# Substitutions in a minibinder directed at a RepL domain-containing protein

The target is a plasmid replication protein RepL domain-containing protein from Pachyviridae, and the sequence used may represent a single domain of it.

Target sequence: MDGRKLLAEIDAYASKCWRRINTHYGYFTYSFSSYRHKVMIDDLKMKELINDCEEGKISYQDIVFFIKIVTMLKFSREFHEAAVVRITKEDMKGFCNNNSYKSSKEKLIEYKLLIPTISRNHFIINPRYINKFYKTKVDMSPEDFKEYKEKRLNKE

Starting minibinder, 94 residues: GYSSPEDQARLAERFLREFKQYLADNGVSEKEFLSMPLSEAEDFIDAFYEANGFTEDELEQLWFYAYQTGAQAENEPPSNDKEFISKLLINDNQ

Co-folded model of the target and the binder:
Amino acid sequence: MDGRKLLAEIDAYASKCWRRINTHYGYFTYSFSSYRHKVMIDDLKMKELINDCEEGKISYQDIVFFIKIVTMLKFSREFHEAAVVRITKEDMKGFCNNNSYKSSKEKLIEYKLLIPTISRNHFIINPRYINKFYKTKVDMSPEDFKEYKEKRLNKE
Amino acid sequence: GYSSPEDQARLAERFLREFKQYLADNGVSEKEFLSMPLSEAEDFIDAFYEANGFTEDELEQLWFYAYQTGAQAENEPPSNDKEFISKLLINDNQ
């Protein structure tokens, strides 16, 4: 079985979904950092999530489960735009039991913190909440990116 | 990557045959399964997976197959194992 074709299909699907959802243009464009192990957090969306937790709509455990999943992100060339994570029962062994795994995963999908892909085991981390730094395409300031876009439009 | 369309269809036929036998062995109709609450269905399906030994790679092929053949569902991928198997069952009955 050729796992490279599977990952490419997942990447294509996830990129399409991610472009549809991602409304924070600036998160692409102004990082000069090459830190592969850092993510961008939308503070307003995360505050909403914490408020919902305080109201009992989502549990503290579910939020910790989400943070654990974010730490599992691999900053590889396989996923070019979307923050895609592989999640299996085995990957989460030792962090939580099977009942907690099922319950929290279901809640995160219901809450749209995780978005399913065409793979049973791969999920998009919703860019409305958490986005990764792009290490190759967006190491430029917002001003530089604005200029870059204008130059691309003029070449058409 | 993905197996040929013929190989995927044969895998789906085997999966559905074994799952329908599992339903029968447990006295559960397809209608009862489709109406089963999610948490109960996931426990029921986990026991099926343990008993029948489908590999992770086989489940990936079946997941992709269910997505491809479920065009009437607006090409939304399954969110969980209940939705996945439900799509296979519904498509098989059409």
């Amino acid at each position: 079985m050729d796992g490279r074709k599977l990952l490419a299909e997942i990447d294509a699907y996830a990129s399409k979904c991610w472009r549809r959802i991602n409304t924070h243009y600036g998160y692409f464009t102004y990082s000069f950092s090459s830190y592969r192990h850092k993510v961008m957090i939308d503070d307003l969306k995360m505050k909403e999530l914490i408020n919902d937790c305080e109201e009992g709509k989502i549990s503290y455990q579910d939020i910790v489960f989400f943070i654990k999943i974010v730490t599992m992100l691999k900053f590889s060339r396989e996923f070019h735009e979307a923050a895609v994570v592989r999640i299996t029962k085995e990957d989460m062994k030792g962090f939580c039991n099977n009942n907690s795994y099922k319950s929290s995963k279901e809640k995160l999908i219901e809450y749209k913190l995780l978005i399913p892909t065409i793979s049973r085991n791969h999920f998009i981390i919703n860019p409305r909440y958490i986005n990764k730094f792009y290490k190759t395409k967006v190491d430029m300031s917002p001003e530089d990116f604005k200029e870059y876009k204008e130059k691309r439009l003029n070449k058409e | 990557g993905y197996s040929s369309p013929e190989d995927q269809a044969r895998l789906a036929e085997r999966f559905l045959r074994e799952f329908k036998q599992y339903l029968a062995d447990n006295g559960v109709s397809e209608k009862e399964f489709l109406s089963m609450p999610l948490s109960e269905a996931e426990d029921f399906i986990d026991a099926f997976y343990e008993a029948n030994g489908f590999t992770e790679d086989e489940l990936e092929q079946l997941w992709f197959y269910a997505y491809q053949t479920g065009a009437q569902a607006e090409n939304e991928p399954p969110s969980n194992d209940k939705e996945f198997i439900s799509k296979l069952l519904i498509n098989d009955n059409q």

The site comprises the target's N-terminal region (Met1 to Lys16), a largely helical stretch from Arg86 to Ile109, and a mostly loop segment from Pro116 to His122. All structures and effects on binding are model predictions, untested by experiment. Each round modifies the reference, meaning the best design up to that point, and is compared with it.

## Round 1: Gln8Tyr, Glu58Asp and Ser79Thr

The Gln8Tyr/Glu58Asp/Ser79Thr mutant looks about equal to the reference in the predictions and is not kept. Binder Tyr8 gains packing on target Met1, Thr79 rests against target Ile109 where serine only grazed it, and position 58 still has no stable partner. Salt bridges to target Arg86 appear, but binder Tyr2 leaves target Leu6 and Glu9, so gains and losses may cancel.

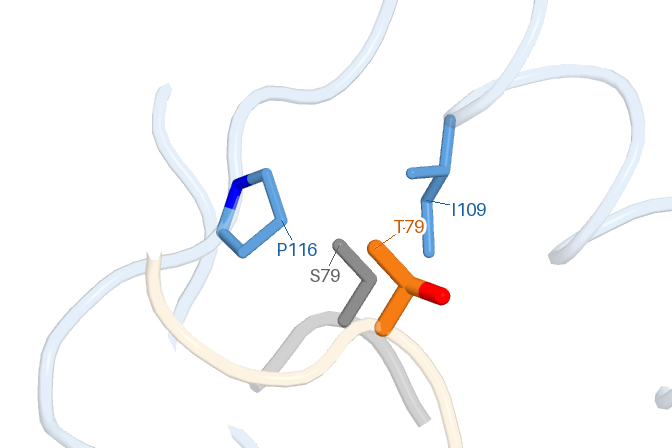
Ser79Thr beside target Ile109 and Pro116, with the old side chain in gray, the new one in orange and target residues in blue. Throughout, dashed lines are the polar contacts of just the one model drawn; the description keeps to bonds found in a majority of the models.

## Round 2: Asp43Trp and Asp81Glu

The model suggests that Asp43Trp with Asp81Glu lowers affinity, and the reference stands. Binder Trp43 lies against target Asn99 but cannot replace the aspartate's salt bridge to target Lys102, while Glu81 preserves the bridge to target Arg120. Binder Leu38 also loses target Glu106. The missing charge pair is a plausible cost, although it is not tested alone.

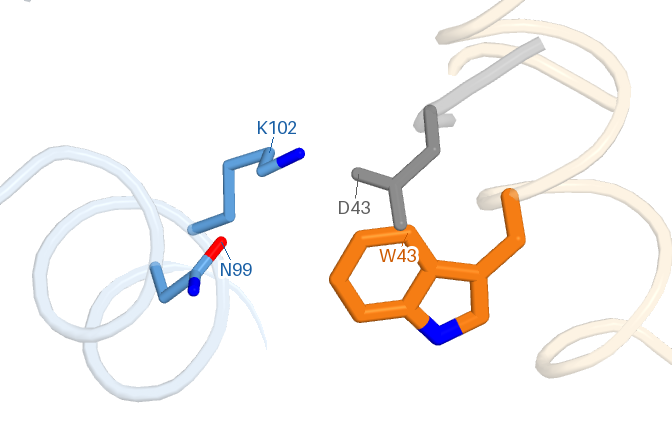
Asp43Trp with target Asn99 and Lys102.

## Round 3: Asp46Tyr, Glu60Met and Ser79Thr

Asp46Tyr, Glu60Met and Ser79Thr are evaluated together, and the resulting binder is predicted to be far looser than the reference. It is discarded, and its placement is too uncertain to assign contacts. In the reference, binder Asp46 pairs with target Lys89 and Lys102, and Glu60 hydrogen bonds to the target loop from Ser119 to Asn121. Removing both carboxylates probably weakens two anchoring points.

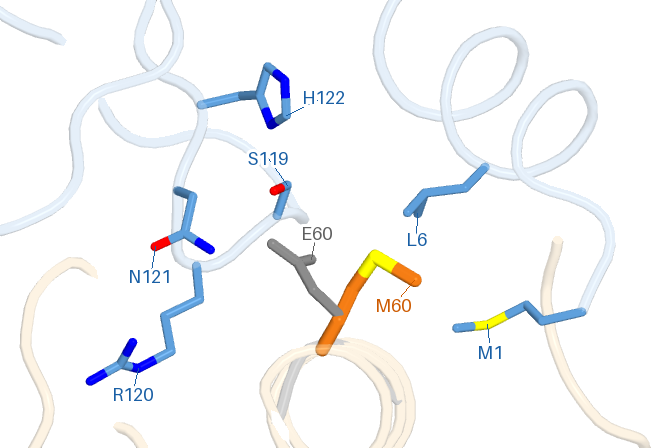
Glu60Met, with the variant superposed on the earlier design's pose, near target Leu6 and Ser119 to His122.

## Round 4: Tyr2Ser and Tyr67Ile

The Tyr2Ser/Tyr67Ile mutant appears to make little computed difference and is not adopted. Binder position 2 trades target Leu6 and Glu9 for Met1, and Ile67 covers target Ile118 as the tyrosine did. Binder Asp46 loses its bridge to target Lys89. Neither aromatic ring seems essential in this background.

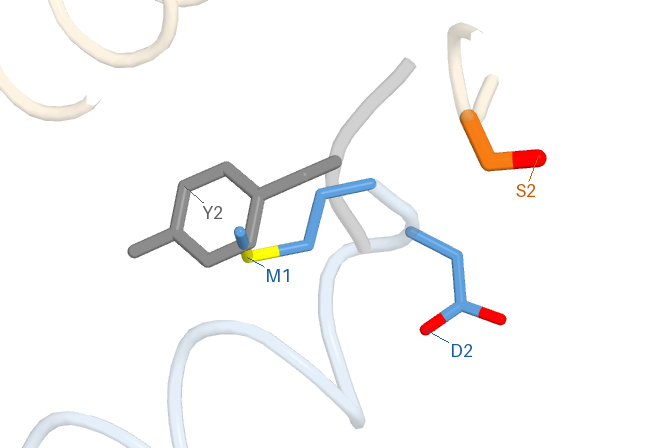
Tyr2Ser, with the old binder superposed on the new pose, beside target Met1 and Asp2.

## Round 5: Glu60Lys and Asp81Glu

According to the model, Glu60Lys with Asp81Glu leaves affinity far lower than before, and both are dropped. No reliable binding geometry emerges. Binder position 81 retains the charge that paired with target Arg120, whereas lysine at 60 cannot accept hydrogen bonds from the target loop and brings positive charge to a basic region. That reversal is the likelier cause.

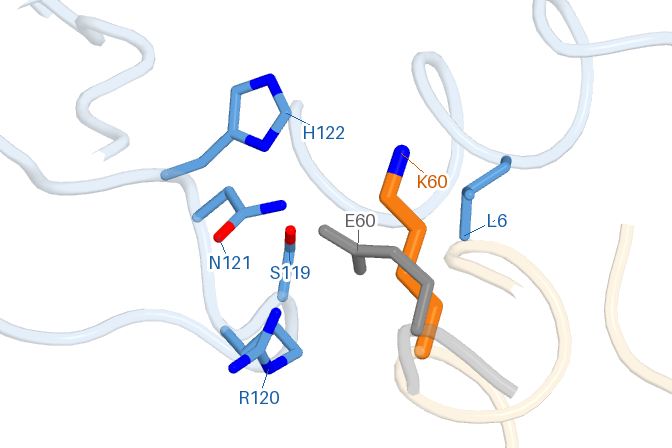
Glu60Lys with target Leu6 and Ser119 to His122.

## Round 6: Glu56Leu and Trp63Phe

The pair under evaluation is Glu56Leu and Trp63Phe, and the variant is expected to bind much more loosely, so the reference is retained. The model cannot place it with confidence. Leucine lacks the group with which binder Glu56 hydrogen bonds to target Asn121, and phenylalanine offers less surface than Trp63 to target Ser119 and Arg120. Either loss could matter.

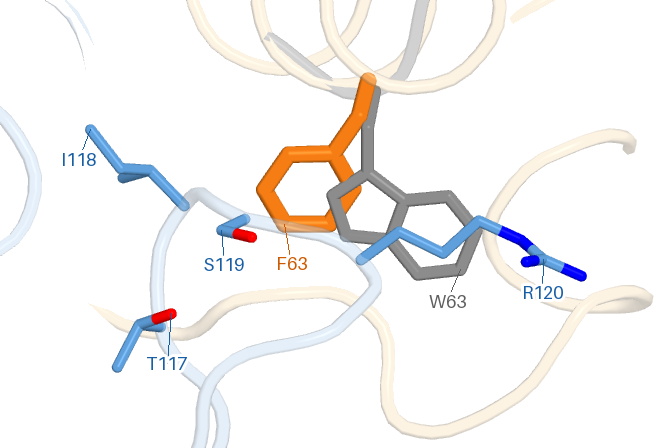
Trp63Phe, with the variant overlaid on the earlier design's pose, against target Thr117 to Arg120.

## Round 7: Asp46Glu and Leu59Trp

The Asp46Glu/Leu59Trp mutant is a predicted step backward and is set aside. Binder Glu46 keeps the salt bridges to target Lys89 and Lys102 and adds a hydrogen bond to target Asn98. Trp59, however, only skims target Arg120, against which leucine packed. The bulky indole may fit poorly, though a cost from the longer acid cannot be excluded.

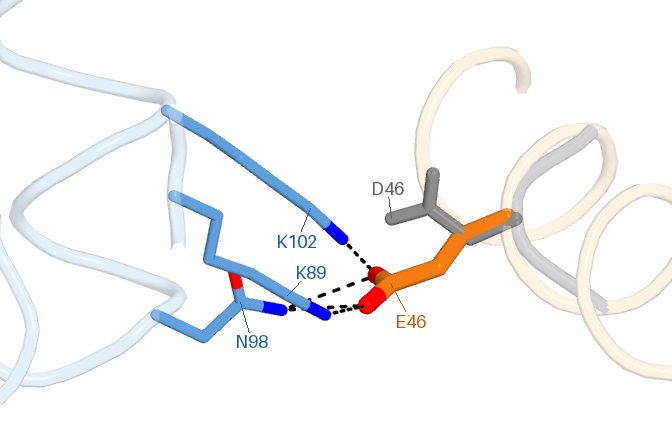
Asp46Glu with target Lys89, Asn98 and Lys102.

## Round 8: Asp46Asn and Leu59Ile

The model indicates that Asp46Asn with Leu59Ile reduces affinity sharply, and neither is kept. The complex is too uncertain to yield new contacts. A neutral amide at binder position 46 cannot form salt bridges with target Lys89 and Lys102, and branching nearer the backbone at 59 may disturb packing on target Arg120.

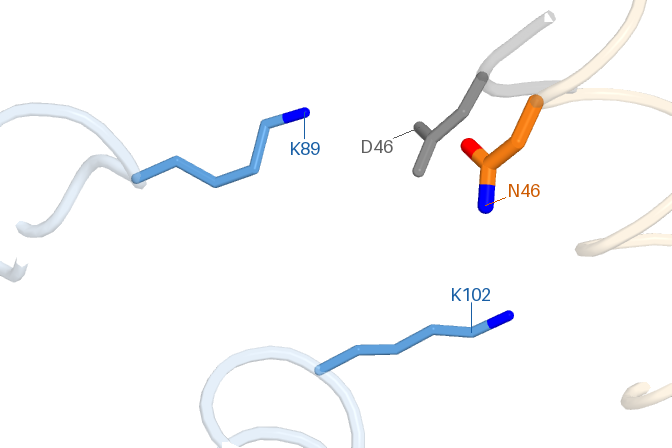
Asp46Asn with target Lys89 and Lys102.

## Round 9: Leu38Phe and Pro77Phe

Leu38Phe and Pro77Phe are assessed, and the resulting binder is modelled as about as tight as the reference, which stays. Binder Phe38 reaches target Lys102 as well as Glu106. Phe77 keeps target Tyr13 and Thr117 while exchanging Pro116 for Ile118. Other contacts shift in both directions, and the larger rings seem to be accommodated without net benefit.

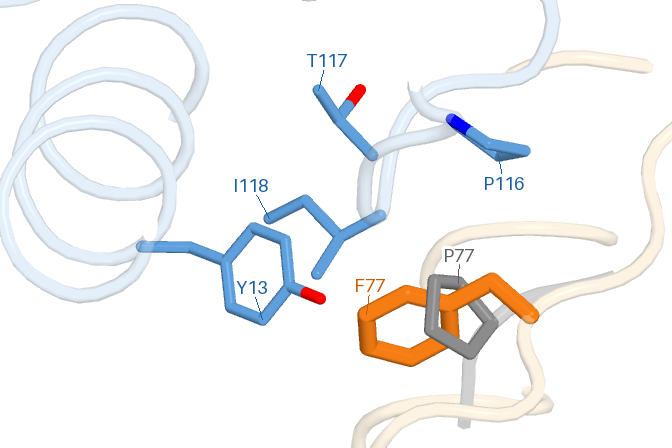
Pro77Phe with target Tyr13, Pro116, Thr117 and Ile118.

## Round 10: Tyr67Ile and Pro77Tyr

The Tyr67Ile/Pro77Tyr mutant looks like a setback in the model and is not carried forward. Binder Ile67 still meets target Ile118, and Tyr77 adds that residue to the proline's partners. These local contacts do not explain the decline. Among the shifts elsewhere, loss of the hydrogen bond between binder Glu56 and target Asn121 may contribute.

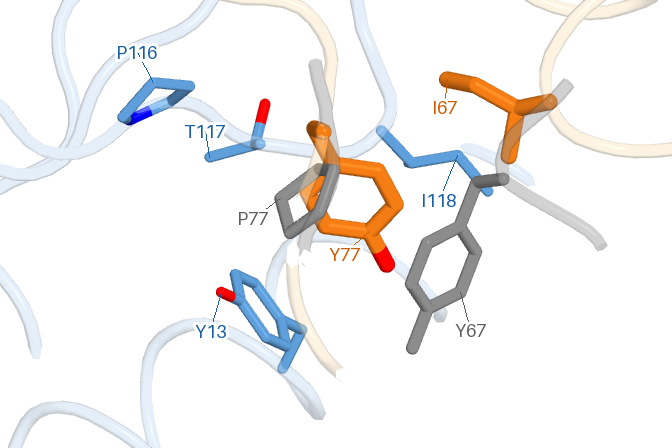
Pro77Tyr and Tyr67Ile with target Tyr13 and Pro116 to Ile118.

## Round 11: Glu60Gln, Pro77Ile and Pro78Phe

The model suggests that Glu60Gln, Pro77Ile and Pro78Phe leave affinity lower, so the reference is unchanged. Binder Gln60 holds the backbone of target Arg120 but gives up hydrogen bonds to target Ser119 and Asn121. Ile77 gains target Ile118 as binder Phe64 loses it, and position 78 remains marginal. The amide may be an incomplete substitute for the carboxylate, although removing the prolines could also loosen the binder's loop.

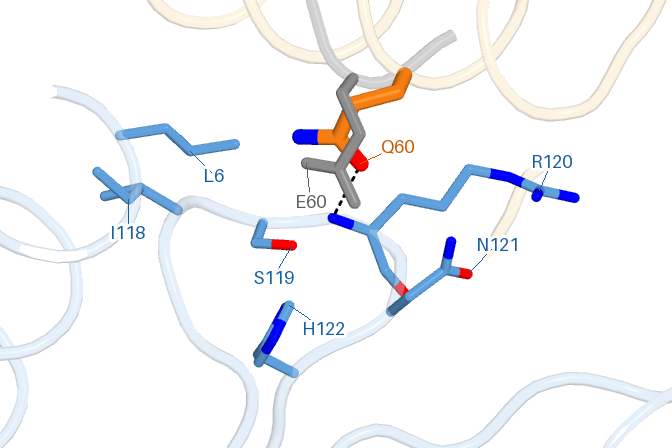
Glu60Gln with target Leu6 and Ile118 to His122.

## Round 12: Gln8Tyr and Phe64Tyr

Gln8Tyr and Phe64Tyr are evaluated, and the variant is a tighter predicted binder that becomes the reference. Binder Phe64 packed only on target Ile118, whereas Tyr64 also reaches target Leu6 and Glu9 and forms a main-chain hydrogen bond with Ile118. Tyr8 engages target Met1, and binder Asp57 and Glu60 pair with target Arg86. Those last contacts also arise in round 1 without net gain, which points toward Tyr64 but does not isolate it.

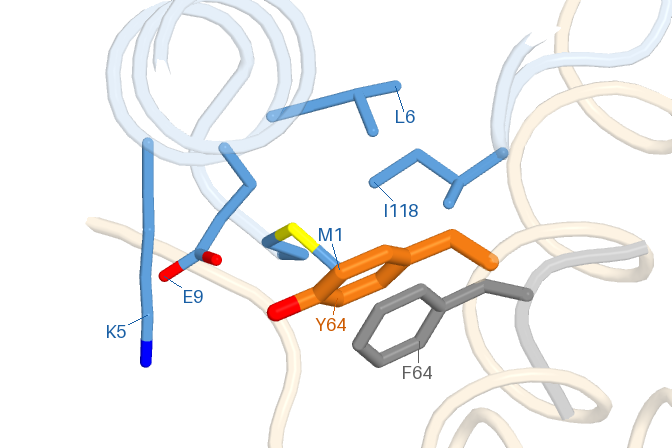
Phe64Tyr with target Met1, Lys5, Leu6, Glu9 and Ile118.

## Round 13: Glu56Asp and Ser79Thr

The Glu56Asp/Ser79Thr mutant is a computed improvement, and both substitutions are carried forward. Binder Asp56 reproduces the glutamate's contacts with target Thr88, Arg120 and Asn121, while Thr79 turns glancing contact with target Ile109 and Pro116 into packing. A less flexible acid and an added methyl group could each help, although Thr79 brings no evident gain in the combination of round 1.

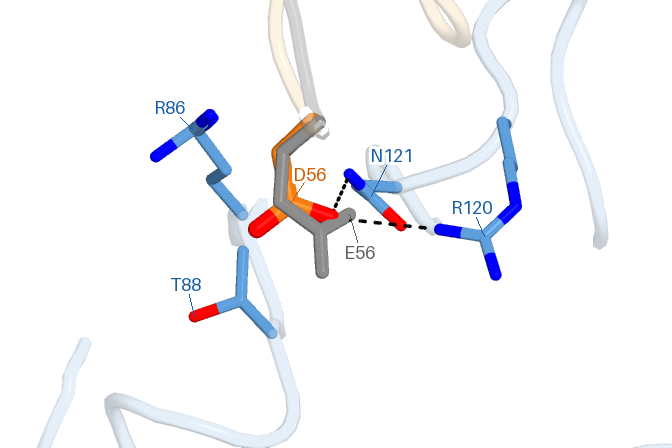
Glu56Asp with target Arg86, Thr88, Arg120 and Asn121.

## Round 14: Ser3Ala and Leu59Lys

Modelling puts affinity far lower after Ser3Ala and Leu59Lys, and the pair is rejected. Binder Lys59 lies against target Arg120 as leucine did, but brings two positive charges close together, which is probably unfavorable. Ala3 loses the backbone hydrogen bond that serine made with target Met1, and binder Tyr8 also releases that residue, so the cost may be shared.

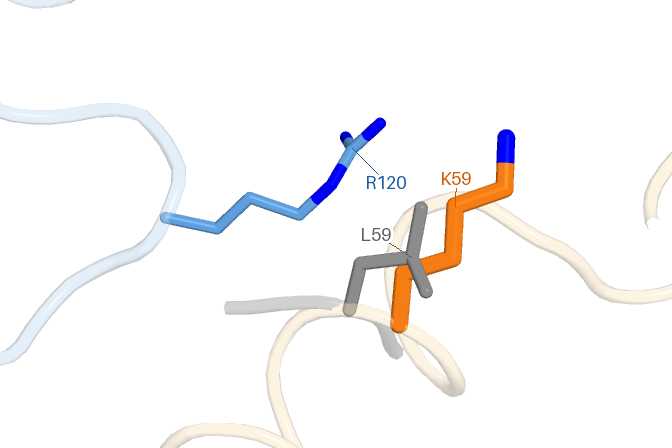
Leu59Lys beside target Arg120.

## Round 15: Glu60Ala and Tyr64Ala

With Glu60Ala and Tyr64Ala under evaluation, the binder is expected to be far looser than the reference and is discarded. Binder Ala60 forfeits the salt bridge to target Arg86 and the hydrogen bond to target Asn121. Ala64 keeps its contacts with target Ile118 but no longer reaches Met1, Leu6 or Glu9. Methyl groups appear too short to span this part of the site.

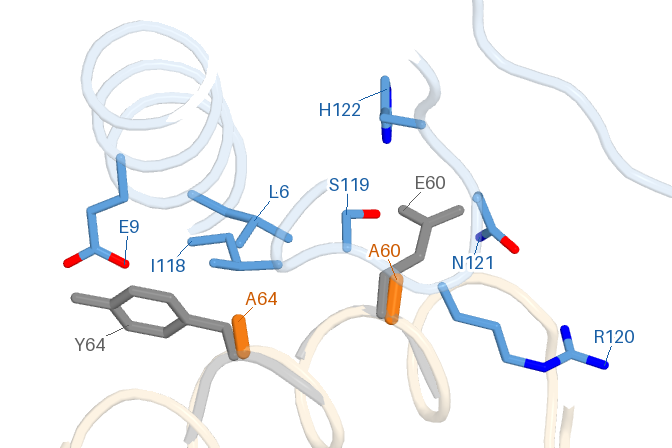
Glu60Ala and Tyr64Ala with target Leu6, Glu9 and Ile118 to His122.

## Round 16: Tyr64Glu and Thr79Ala

The Tyr64Glu/Thr79Ala mutant looks like a large step backward in the predictions, and the reference holds. Binder Glu64 maintains none of the tyrosine's contacts, perhaps because an acid suits neither the target's nonpolar Leu6 and Ile118 nor its acidic Glu9. Ala79 merely brushes target Ile109 and Pro116, where threonine packed.

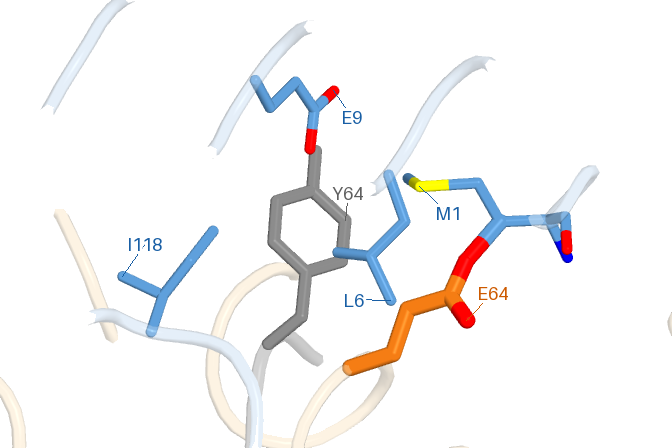
Tyr64Glu with target Met1, Leu6, Glu9 and Ile118.

## Round 17: Leu59Val, Pro77Leu and Asp81Glu

The model suggests that Leu59Val, Pro77Leu and Asp81Glu leave affinity much lower, and none is adopted. Binder Val59 and Glu81 both remain on target Arg120, while Leu77 loses target Pro116. Binder Ser3 and Tyr8 lose hydrogen bonds to target Met1, and Asp56 leaves target Thr88. These modest changes do not readily explain so large a decline.

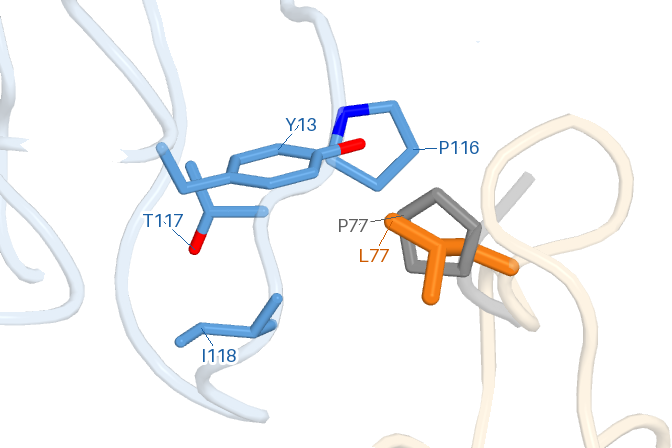
Pro77Leu with target Tyr13 and Pro116 to Ile118.

## Round 18: Leu38Gln, Gln61Phe and Gln72Phe

Leu38Gln, Gln61Phe and Gln72Phe are assessed together, and the resulting binder, predicted to be tighter, replaces the reference. Binder Gln38 hydrogen bonds to target Glu106, where leucine only packed. Phe61 settles against target Asp2, Gly3 and Leu6, a surface the glutamine scarcely reached, and Phe72 makes only slight contact with target Ile118. A polar partner for the acid and added aromatic packing are both plausible contributors, but their effects are not separated.

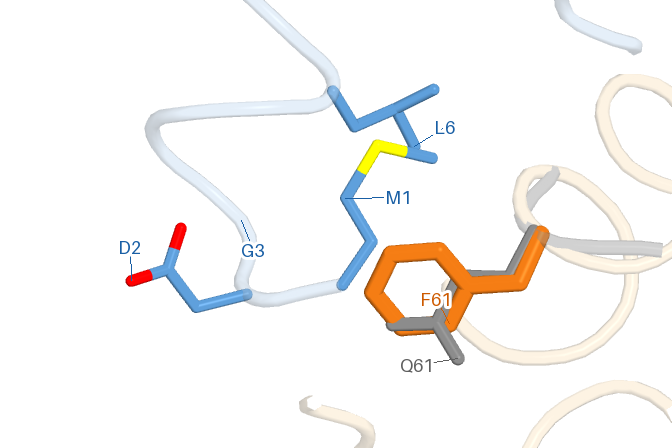
Gln61Phe with target Met1, Asp2, Gly3 and Leu6.

## The resulting design

The best design overall comes from round 18 and is predicted to bind far better than the start, with a confidently modelled interface. It carries Gln8Tyr, Leu38Gln, Glu56Asp, Gln61Phe, Phe64Tyr, Gln72Phe and Ser79Thr.

Final sequence: GYSSPEDYARLAERFLREFKQYLADNGVSEKEFLSMPQSEAEDFIDAFYEANGFTDDELEFLWYYAYQTGAFAENEPPTNDKEFISKLLINDNQ

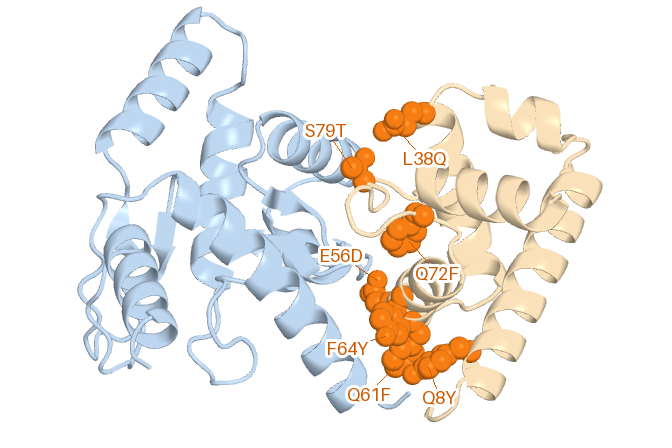
The whole final complex, with the target in pale blue, the binder in pale orange and side chains that differ from the start as orange spheres.

## What the target wants from a binder

Because every round combines substitutions, preferences at single positions are inferences. The predictions favor acidic side chains opposite the target's basic ones. Binder Asp43 and Asp46 face target Lys102, with Asp46 also reaching Lys89. Binder Asp56 and Asp81 pair with target Arg120, and binder Asp57 and Glu60 with target Arg86. Every variant that replaces Asp46 or Glu60 fares worse, even when the replacement is chemically similar.

The binder's fourth helix carries much of the packing. The predictions favor Leu59 and Trp63 against target Arg120 and its loop, Tyr64 spanning target Ile118 and the N-terminal helix, and the aromatic Tyr8 and Phe61 near the target's N-terminus. Polar Gln38 and small, branched Thr79 accompany gains at the periphery. Binder positions 2, 67 and 77 tolerate some changes without benefit, although most variants lacking Pro77 fare worse.

The predictions argue against removing the binder's paired acids, lengthening Asp81, placing positive charge at 59 or 60, altering the shape of Leu59, or putting a small or acidic side chain at 64.